The target is bacterial 6-carboxy-5,6,7,8-tetrahydropterin synthase: MSWKLKVRDKFSAAHYLREYQGKCEKLHGHTFQVEVEIAVRELDQTGLGIDFIEIKKKLADVLPDHKLLNEVYDFNPSAENLAREIYHRLKESYPVTAVTVWESEDAAATYTED

The starting design is an 85-residue minibinder: GGSADFEALSDRFESIFDKLKDAAERSGDYEAYYRQGKQVLLNYFEANRNNMTYHQKAAFLIPLFALKDESGDDDDFYAYIYSNQ

Computed backbone of the complex, before any changes:
């Protein structure tokens, strides 16, 4: 038996994406919504798994808010690559099972392992 | 250079918008925040559109799209700026 905790945050950044032809998209501002999912097997004496406030603080610490993403990362900063990067940064602190990054209101990429 | 240009302008806008947002939170008047934020960005754009470095454009685009997202506004203002950058 286990619980899955979900925490969302957002960040605003500038980026461009490299196309497969070597051309770059026009520089674009974007607000990314991010959700992290964390597995919990046990609750504490008060019935809580992990404090949501602490998870949200750590998430905010790893998010590249107010950055030009292409200069923060050495990878093409697509939703897929951002999801994988954020997953690994949070996995250092929590038993993360998924990270989702919304590229738009209607489209997202989720990174999992397994 | 490049990274310094980004940081200088990004810090300037962040400071301005933090103050505007703090005022809106105290007053409950978020329409004033959106209107004032748009005016800040329009004034900067009109004064600097021919003189922004690549990194300054990146720093400018962040609050532009953040404000559009926060307001839920699809106003001609945003389309005007994006088309003319």
């Amino acid at each position: 038996m286990s619980w899955k905790l979900k925490v969302r945050d957002k960040f605003s950044a500038a980026h461009y994406l490299r196309e497969y032809q070597g051309k770059c998209e026009k520089l674009h501002g974007h607000t990314f919504q991010v959700e992290v999912e964390i597995a919990v097997r046990e609750l504490d004496q008060t019935g809580l798994g992990i404090d949501f406030i602490e998870i949200k603080k750590k998430l905010a610490d790893v998010l590249p808010d107010h950055k030009l993403l292409n200069e923060v990362y050495d990878f093409n900063p697509s939703a897929e690559n951002l999801a994988r990067e954020i997953y690994h940064r949070l996995k250092e602190s929590y038993p993360v099972t998924a990270v989702t990054v919304w590229e738009s209101e209607d489209a997202a990429a989720t990174y999992t392992e397994d | 250079g490049g990274s310094a240009d980004f940081e200088a302008l990004s810090d300037r806008f962040e400071s301005i918008f933090d103050k505007l947002k703090d005022a809106a939170e105290r007053s409950g008047d978020y329409e004033a925040y959106y209107r004032q934020g748009k005016q800040v960005l329009l004034n900067y754009f009109e004064a600097n559109r021919n003189n922004m470095t690549y990194h300054q454009k990146a720093a400018f685009l962040i609050p532009l799209f953040a404000l559009k997202d926060e307001s839920g506004d699809d106003d001609d203002f945003y389309a005007y700026i994006y088309s003319n950058q």

The site on the target combines strand residues (Lys10, Ser12 to Ala14, His28 to Thr31), loop residues (Tyr16, Leu27, His66 to Leu68) and the helical Glu71. The starting binder meets it mainly with helix 3, through Tyr54, His55, Ala58, Leu61, Ile62, Phe65 and Asp69. Its Phe6 and Glu14 contribute from helix 1, while its Tyr82 and Gln85 reach target Lys26.

All structures and binding effects here are model predictions, and experiments might show otherwise. Each candidate is compared with the parent sequence, the best design up to that point.

## Candidate 1: Glu14Phe + Leu61Phe

Glu14Phe + Leu61Phe ranks worse than the starting design. In the parent sequence, Glu14 rests against target His66, and Leu61 against target Leu27 and His28. The candidate cannot be placed reliably on the target, so its contacts are unknown. Either ring may be too bulky for its position, but the two effects cannot be separated.

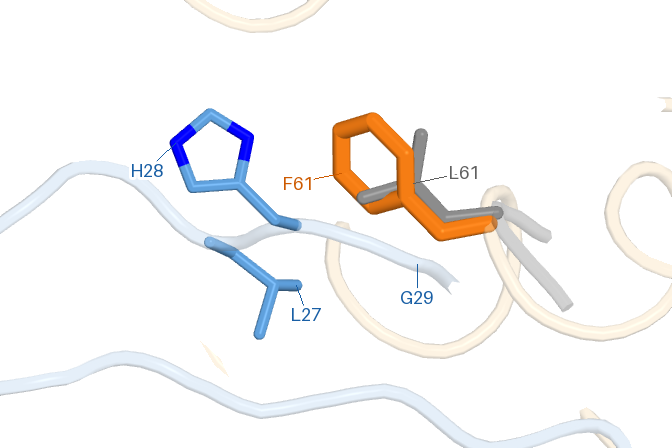
Leu61Phe beside target Leu27, His28 and Gly29, with the old side chain in gray, the new one in orange and target residues in blue. The close-ups each come from a single predicted structure, whose polar contacts are dashed; some don't hold up in repeat predictions, and the text doesn't count them.

## Candidate 2: Tyr54Phe + Phe65Tyr

Tyr54Phe + Phe65Tyr ranks better, and both edits enter the parent sequence. Position 54 loses its hydroxyl but stays against target Tyr16 and Leu27. At position 65, tyrosine keeps the contact with target Gly29, extends to His30 and adds a backbone hydrogen bond with Thr31. A less polar ring beside the loops and fuller contact with the strand are both plausible benefits.

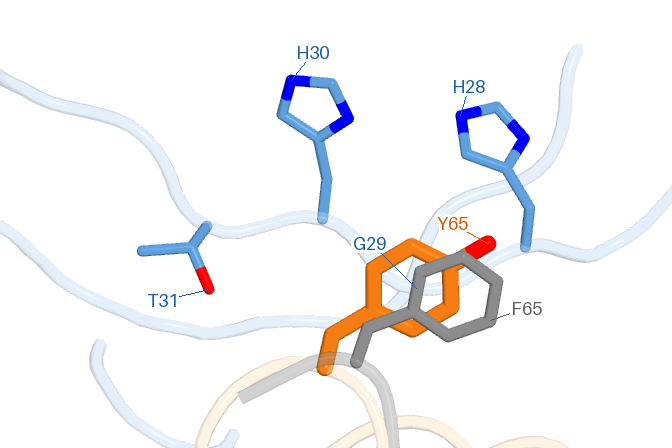
Phe65Tyr beside target His28, Gly29, His30 and Thr31.

## Candidate 3: His55Asn + Ile62Val

With His55Asn + Ile62Val, the design ranks far worse. Binder His55 had touched and hydrogen-bonded to target Glu71, while Ile62 lay among target Ser12, Ala13, Ala14, His66 and Lys67. No dependable arrangement is predicted after the edits. Both side chains become shorter, so either could fall short of its partners.

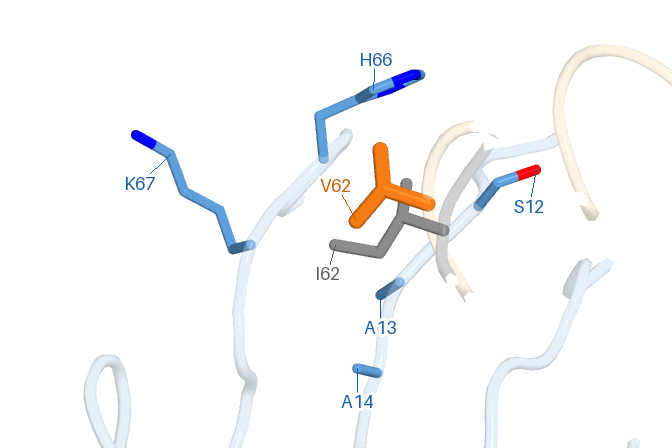
Ile62Val, laid onto the parent's pose, with target Ser12 to Ala14, His66 and Lys67.

## Candidate 4: Pro63Tyr

Pro63Tyr ranks better and is carried forward. The proline, in helix 3, has no consistent contact with the target, whereas the tyrosine lies against target His66. Proline also lacks the backbone NH that a helix uses for hydrogen bonding. The gain may therefore come from the new ring contact, a more regular helix, or both.

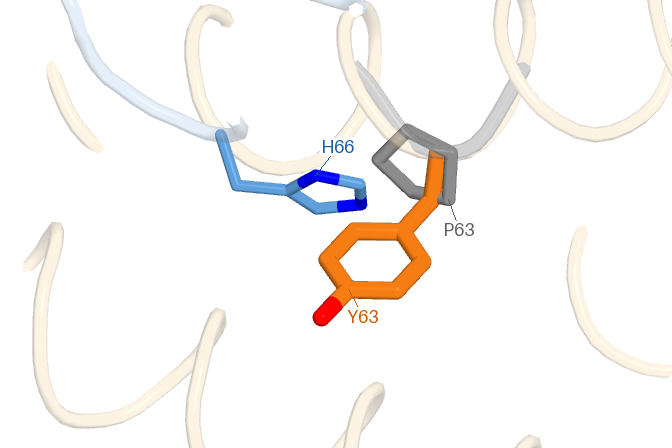
Pro63Tyr beside target His66.

## Candidate 5: Ala58Ile + Tyr65Arg

Ala58Ile + Tyr65Arg ranks far worse. In the parent sequence, the small Ala58 fits against target Leu27 and Leu68, and Tyr65 follows the target strand from Gly29 to Thr31. The candidate's placement is uncertain. A branched isoleucine could crowd the leucines, and a long, positive arginine may suit the strand poorly, but neither is tested alone.

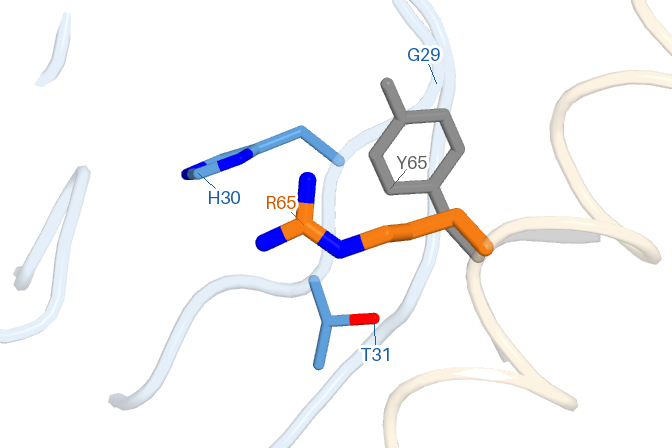
Tyr65Arg with target Gly29, His30 and Thr31.

## Candidate 6: Phe54Trp

The single edit Phe54Trp ranks worse. Tryptophan retains the contacts with target Tyr16 and Leu27 and reaches Leu68, which binder Phe6 now also touches. Further along helix 3, however, Ile62 loses target Ser12 and Tyr65 loses its backbone hydrogen bond with target Thr31. The larger ring may shift the helix, gaining local contact at the expense of the strands.

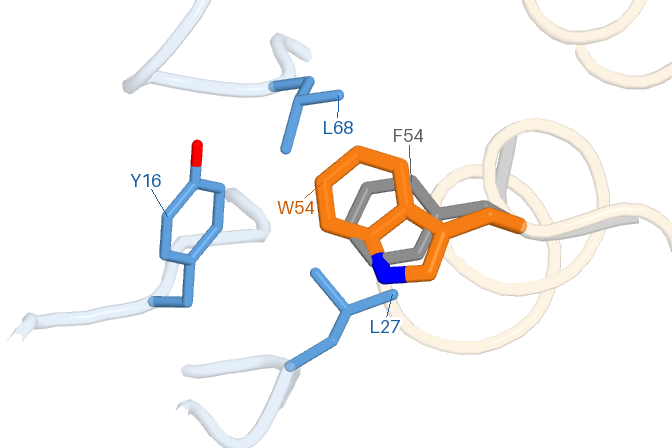
Phe54Trp with target Tyr16, Leu27 and Leu68.

## Candidate 7: His55Arg + Ile62Val

His55Arg + Ile62Val ranks about level with the parent sequence and is not adopted. Arg55 replaces the hydrogen bond to target Glu71 with a salt bridge. Val62 keeps target Ala13, Ala14 and His66 but gives up Ser12 and Lys67, and binder Phe6 gains target Leu68. The edits may be neutral or may offset each other. Since valine is tolerated here, Asn55 becomes the likelier liability in candidate 3.

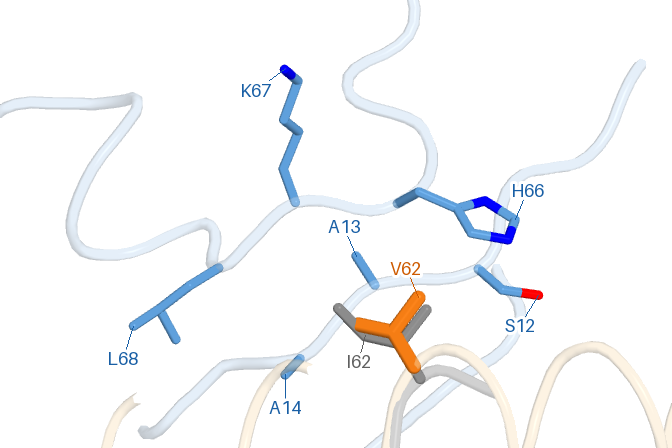
Ile62Val with target Ser12 to Ala14 and His66 to Leu68.

## Candidate 8: Phe54Ile + Tyr63Asp

The pair Phe54Ile + Tyr63Asp ranks far worse. Ile54 only grazes target Tyr16 and Leu27, and Asp63 trades ring packing against target His66 for a hydrogen bond. Binder Tyr65 also loses its backbone hydrogen bond with target Thr31. The new polar contact apparently does not make up for the removal of both aromatic surfaces.

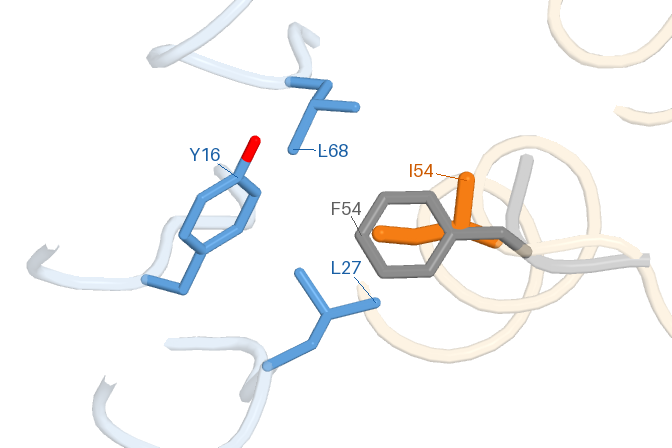
Phe54Ile beside target Tyr16, Leu27 and Leu68.

## Candidate 9: His55Tyr + Ile62Val

His55Tyr + Ile62Val leaves the ranking essentially unchanged, and the parent sequence stands. Tyr55 preserves the hydrogen bond to target Glu71 and also touches Leu68, as does binder Phe6. Val62 again loses target Ser12 and Lys67. Alongside Val62, both tyrosine and arginine fare better than asparagine, which suggests that position 55 needs a hydrogen-bond donor with enough reach.

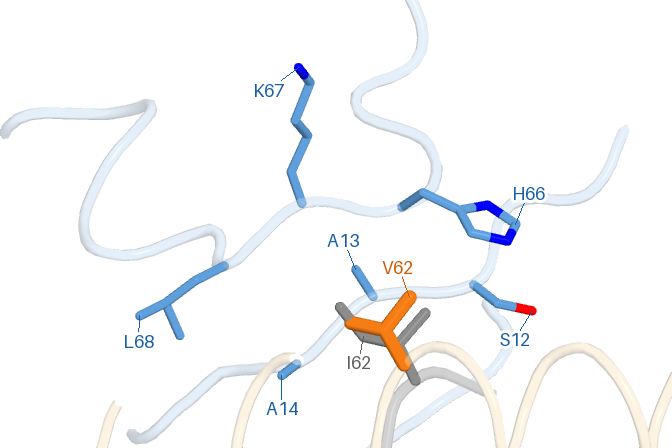
Ile62Val among target Ser12 to Ala14 and His66 to Leu68.

## Candidate 10: Phe54Tyr

Phe54Tyr, which restores the starting residue, ranks worse. Both rings contact target Tyr16 and Leu27, so the contacts do not explain the difference. One possibility is that a hydroxyl is costly to shield from water at this largely nonpolar patch. The result suggests that Tyr54Phe contributed to the gain in candidate 2.

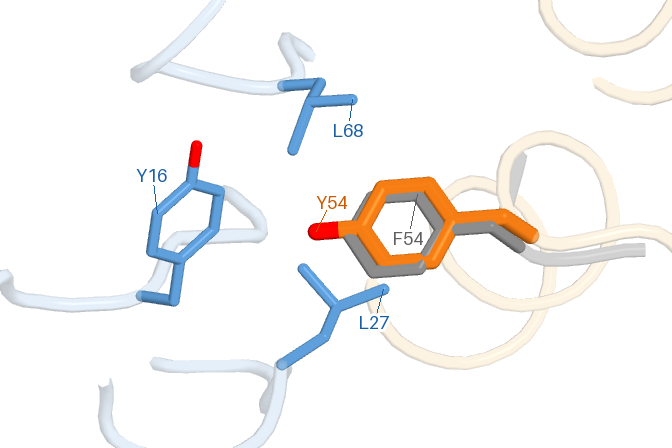
Phe54Tyr with target Tyr16, Leu27 and Leu68.

## Candidate 11: Phe6Tyr + Lys57Leu

After Phe6Tyr + Lys57Leu, the design ranks far worse. Position 6 exchanges packing against target Lys67 for a hydrogen bond to the backbone of target His66. Position 57, in helix 3, touches target Leu27 before and after. These modest changes do not account for so large a drop; burying a hydroxyl or removing a positive charge might contribute.

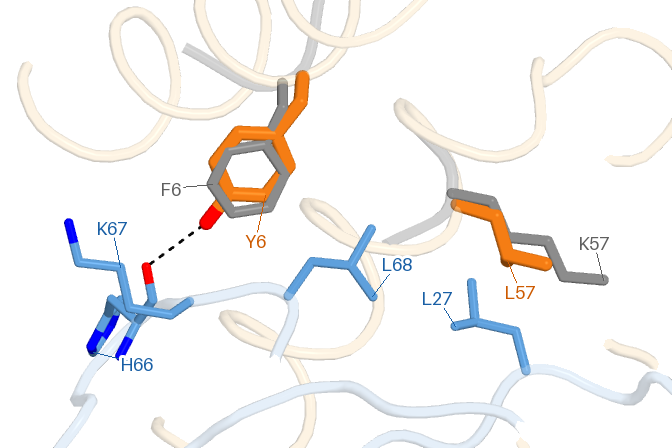
Phe6Tyr and Lys57Leu with target Leu27 and His66 to Leu68.

## Candidate 12: Phe6Thr + Ile62Tyr

Phe6Thr + Ile62Tyr ranks far worse. Both original residues touch target Lys67, and Ile62 also spans the space between target His66 and the Ser12 to Ala14 strand. The predicted complex is too uncertain to read new contacts from. Threonine removes much of the nonpolar surface at position 6, while tyrosine may overfill position 62.

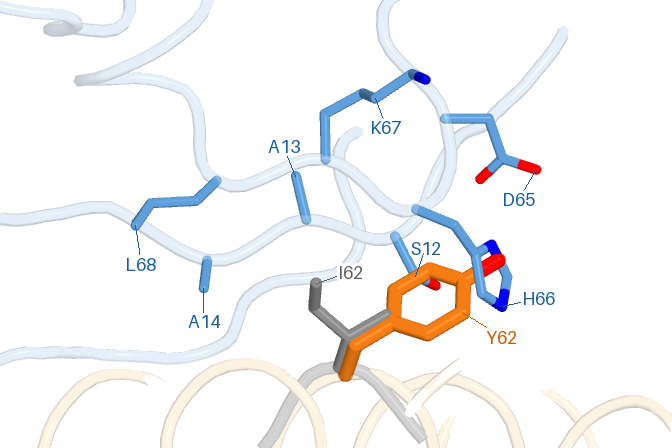
Ile62Tyr, laid onto the parent's pose, with target Ser12 to Ala14 and Asp65 to Leu68.

## Candidate 13: Leu61Tyr + Ile62Phe

The neighboring edits Leu61Tyr + Ile62Phe rank far worse. The original aliphatic pair covers the middle of the site, Leu61 at target Leu27 and His28, and Ile62 around target Ala13 and Ala14. With rings in their place, the binder has no clear predicted position. As in candidates 1 and 12, aromatic bulk may not fit here, though each case includes a second edit.

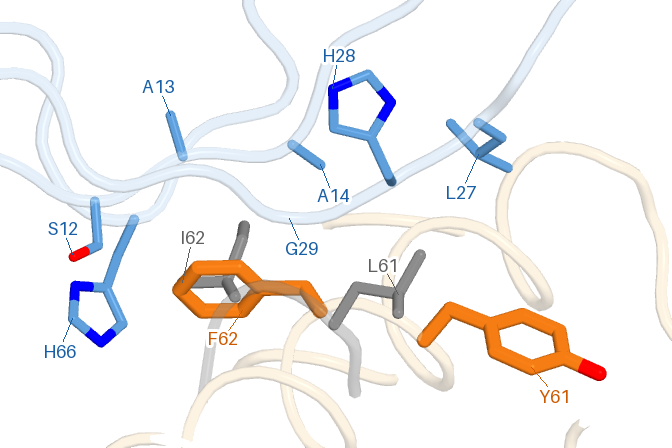
Leu61Tyr and Ile62Phe with target Ser12 to Ala14, Leu27 to Gly29 and His66.

## Candidate 14: Phe6Arg + Tyr63Thr

Phe6Arg + Tyr63Thr ranks far worse than the parent sequence. Arg6 leaves target Lys67 for a salt bridge with Glu71, and Thr63 does not sustain the contact with target His66. Binder Tyr65 gains a hydrogen bond to the target's Gly29 backbone, but His55 and Leu61 lose their packing against target Glu71 and His28, respectively. The added polar interactions seem a poor exchange for the lost packing.

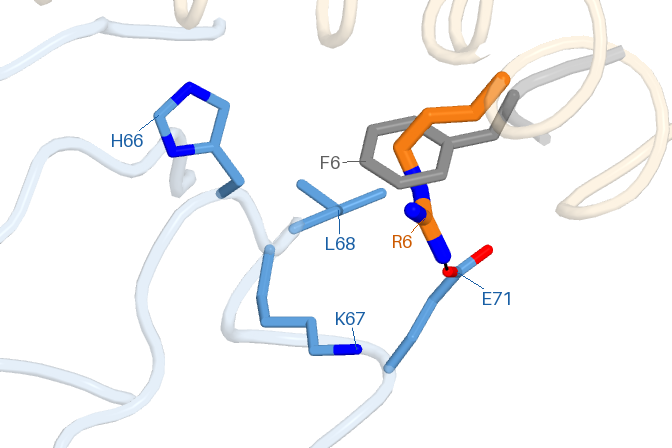
Phe6Arg with target His66, Lys67, Leu68 and Glu71.

## Candidate 15: Phe54Met + Ile62Lys

With Phe54Met + Ile62Lys, the ranking is far worse. No trustworthy contacts emerge for either new residue. Methionine replaces the ring at target Tyr16 and Leu27 with a flexible chain. Lysine brings a charge to where isoleucine met target Ala13 and Ala14, close to the positive Lys67. Chemistry makes lysine the stronger suspect, although the pair cannot establish that.

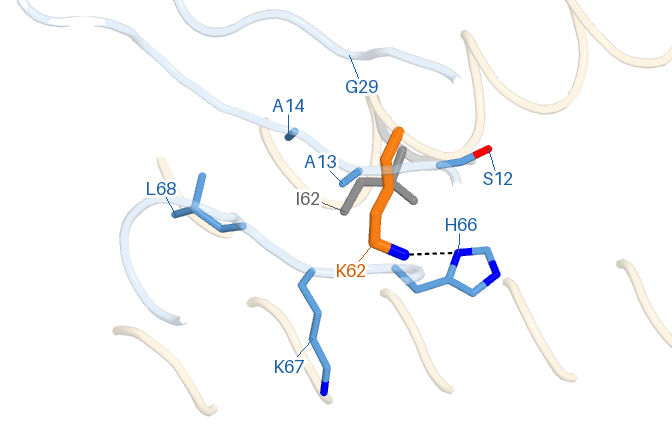
Ile62Lys with target Ser12 to Ala14, Gly29 and His66 to Leu68.

## Candidate 16: Ile62Gln

On its own, Ile62Gln ranks far worse. Isoleucine links the target's Ser12 to Ala14 strand with its His66 and Lys67, and with glutamine the binder can no longer be positioned with confidence. The two are broadly similar in size, so polarity or the loss of branching is the likely cause. This fits the tolerance of valine in candidates 7 and 9.

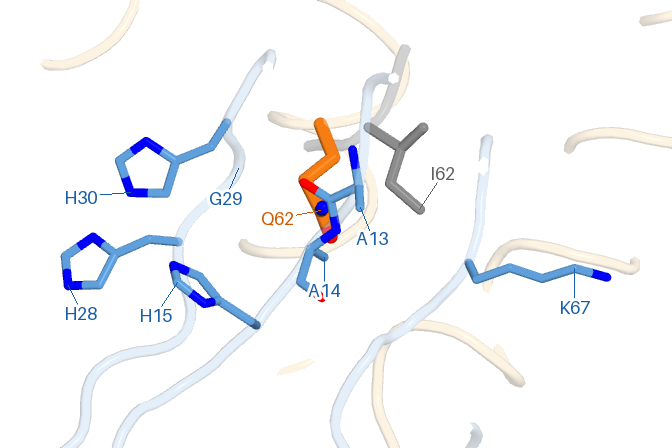
Ile62Gln, laid onto the parent's pose, with target Ala13 to His15, His28 to His30 and Lys67.

## Candidate 17: Lys57Arg + Tyr65Glu

Lys57Arg + Tyr65Glu ranks better and becomes the parent sequence. Arg57 keeps the positive charge and the contact with target Leu27. Glu65 retains target Gly29 and His30, now lies against Thr31, and hydrogen-bonds to both its backbone and its side chain. Elsewhere, binder Phe6 gains target Leu68 and Ile62 loses target Ser12. A carboxylate can accept hydrogen bonds from both an NH and a hydroxyl, which may explain the gain, but Arg57 could share in it.

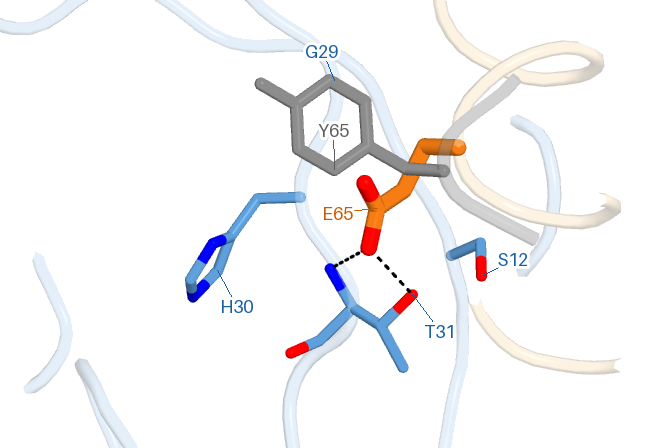
Tyr65Glu with target Ser12, Gly29, His30 and Thr31.

## Candidate 18: Phe54Ala + Ala66Val

Phe54Ala + Ala66Val ranks worse and is not kept. Ala54 loses target Tyr16 and makes only glancing contact with Leu27. Binder position 66, in helix 3, just brushes target Ser12 and His66 as either alanine or valine. The missing ring is the more evident explanation, though an effect of the valine is not excluded.

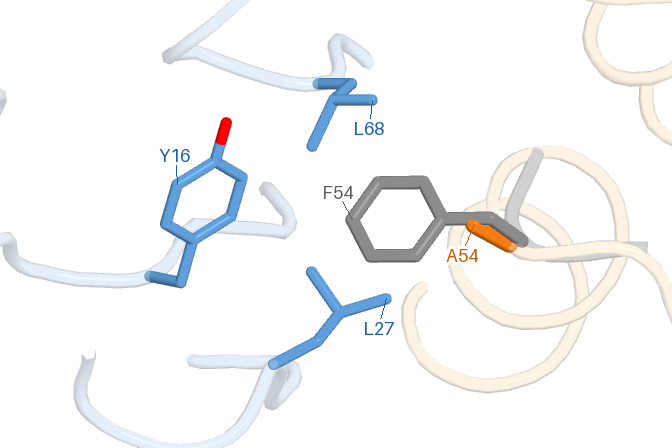
Phe54Ala beside target Tyr16, Leu27 and Leu68.

## The final design and the target's preferences

The best design overall is candidate 17: GGSADFEALSDRFESIFDKLKDAAERSGDYEAYYRQGKQVLLNYFEANRNNMTFHQRAAFLIYLEALKDESGDDDDFYAYIYSNQ

It differs from the start by Tyr54Phe + Lys57Arg + Pro63Tyr + Phe65Glu, ranks far better than the start, and has a confidently predicted interface.

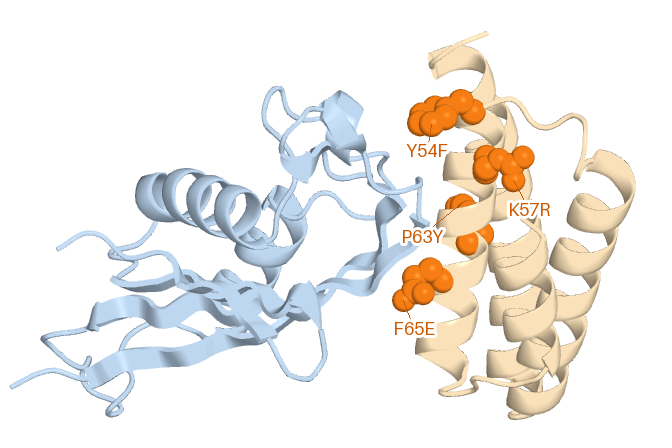
The final complex, with the target in pale blue, the binder in pale orange and side chains that differ from the start as orange spheres.

The predictions favor a binder whose helix 3 presents a compact, nonpolar center. Position 62 is best served by isoleucine against target Ala13, Ala14, His66 and Lys67, with valine tolerated alongside Arg55 or Tyr55. Binder Ala58 and Leu61 complete this surface around target Leu27, although the case against enlarging them rests on paired edits.

Around that center, the predictions favor rings: phenylalanine at 54 against target Tyr16 and Leu27, tyrosine at 63 against target His66 and, less certainly, phenylalanine at 6 against target Lys67 and Leu68. The favored polar groups have specific partners. Position 55 suits a donor that reaches target Glu71, and position 65 suits a hydrogen-bonding partner for target Thr31, with glutamate ranking best in combination with Arg57. Binder Asp69 forms a salt bridge with target Lys10 but is never varied.

The clearest things to avoid are glutamine at 62, proline at 63, and a larger or hydroxylated ring at 54. Paired edits also argue against charge at 62, aromatic bulk at 61 or 62, and giving up ring packing at 6, 54 or 63, even when a new hydrogen bond or salt bridge appears in the model.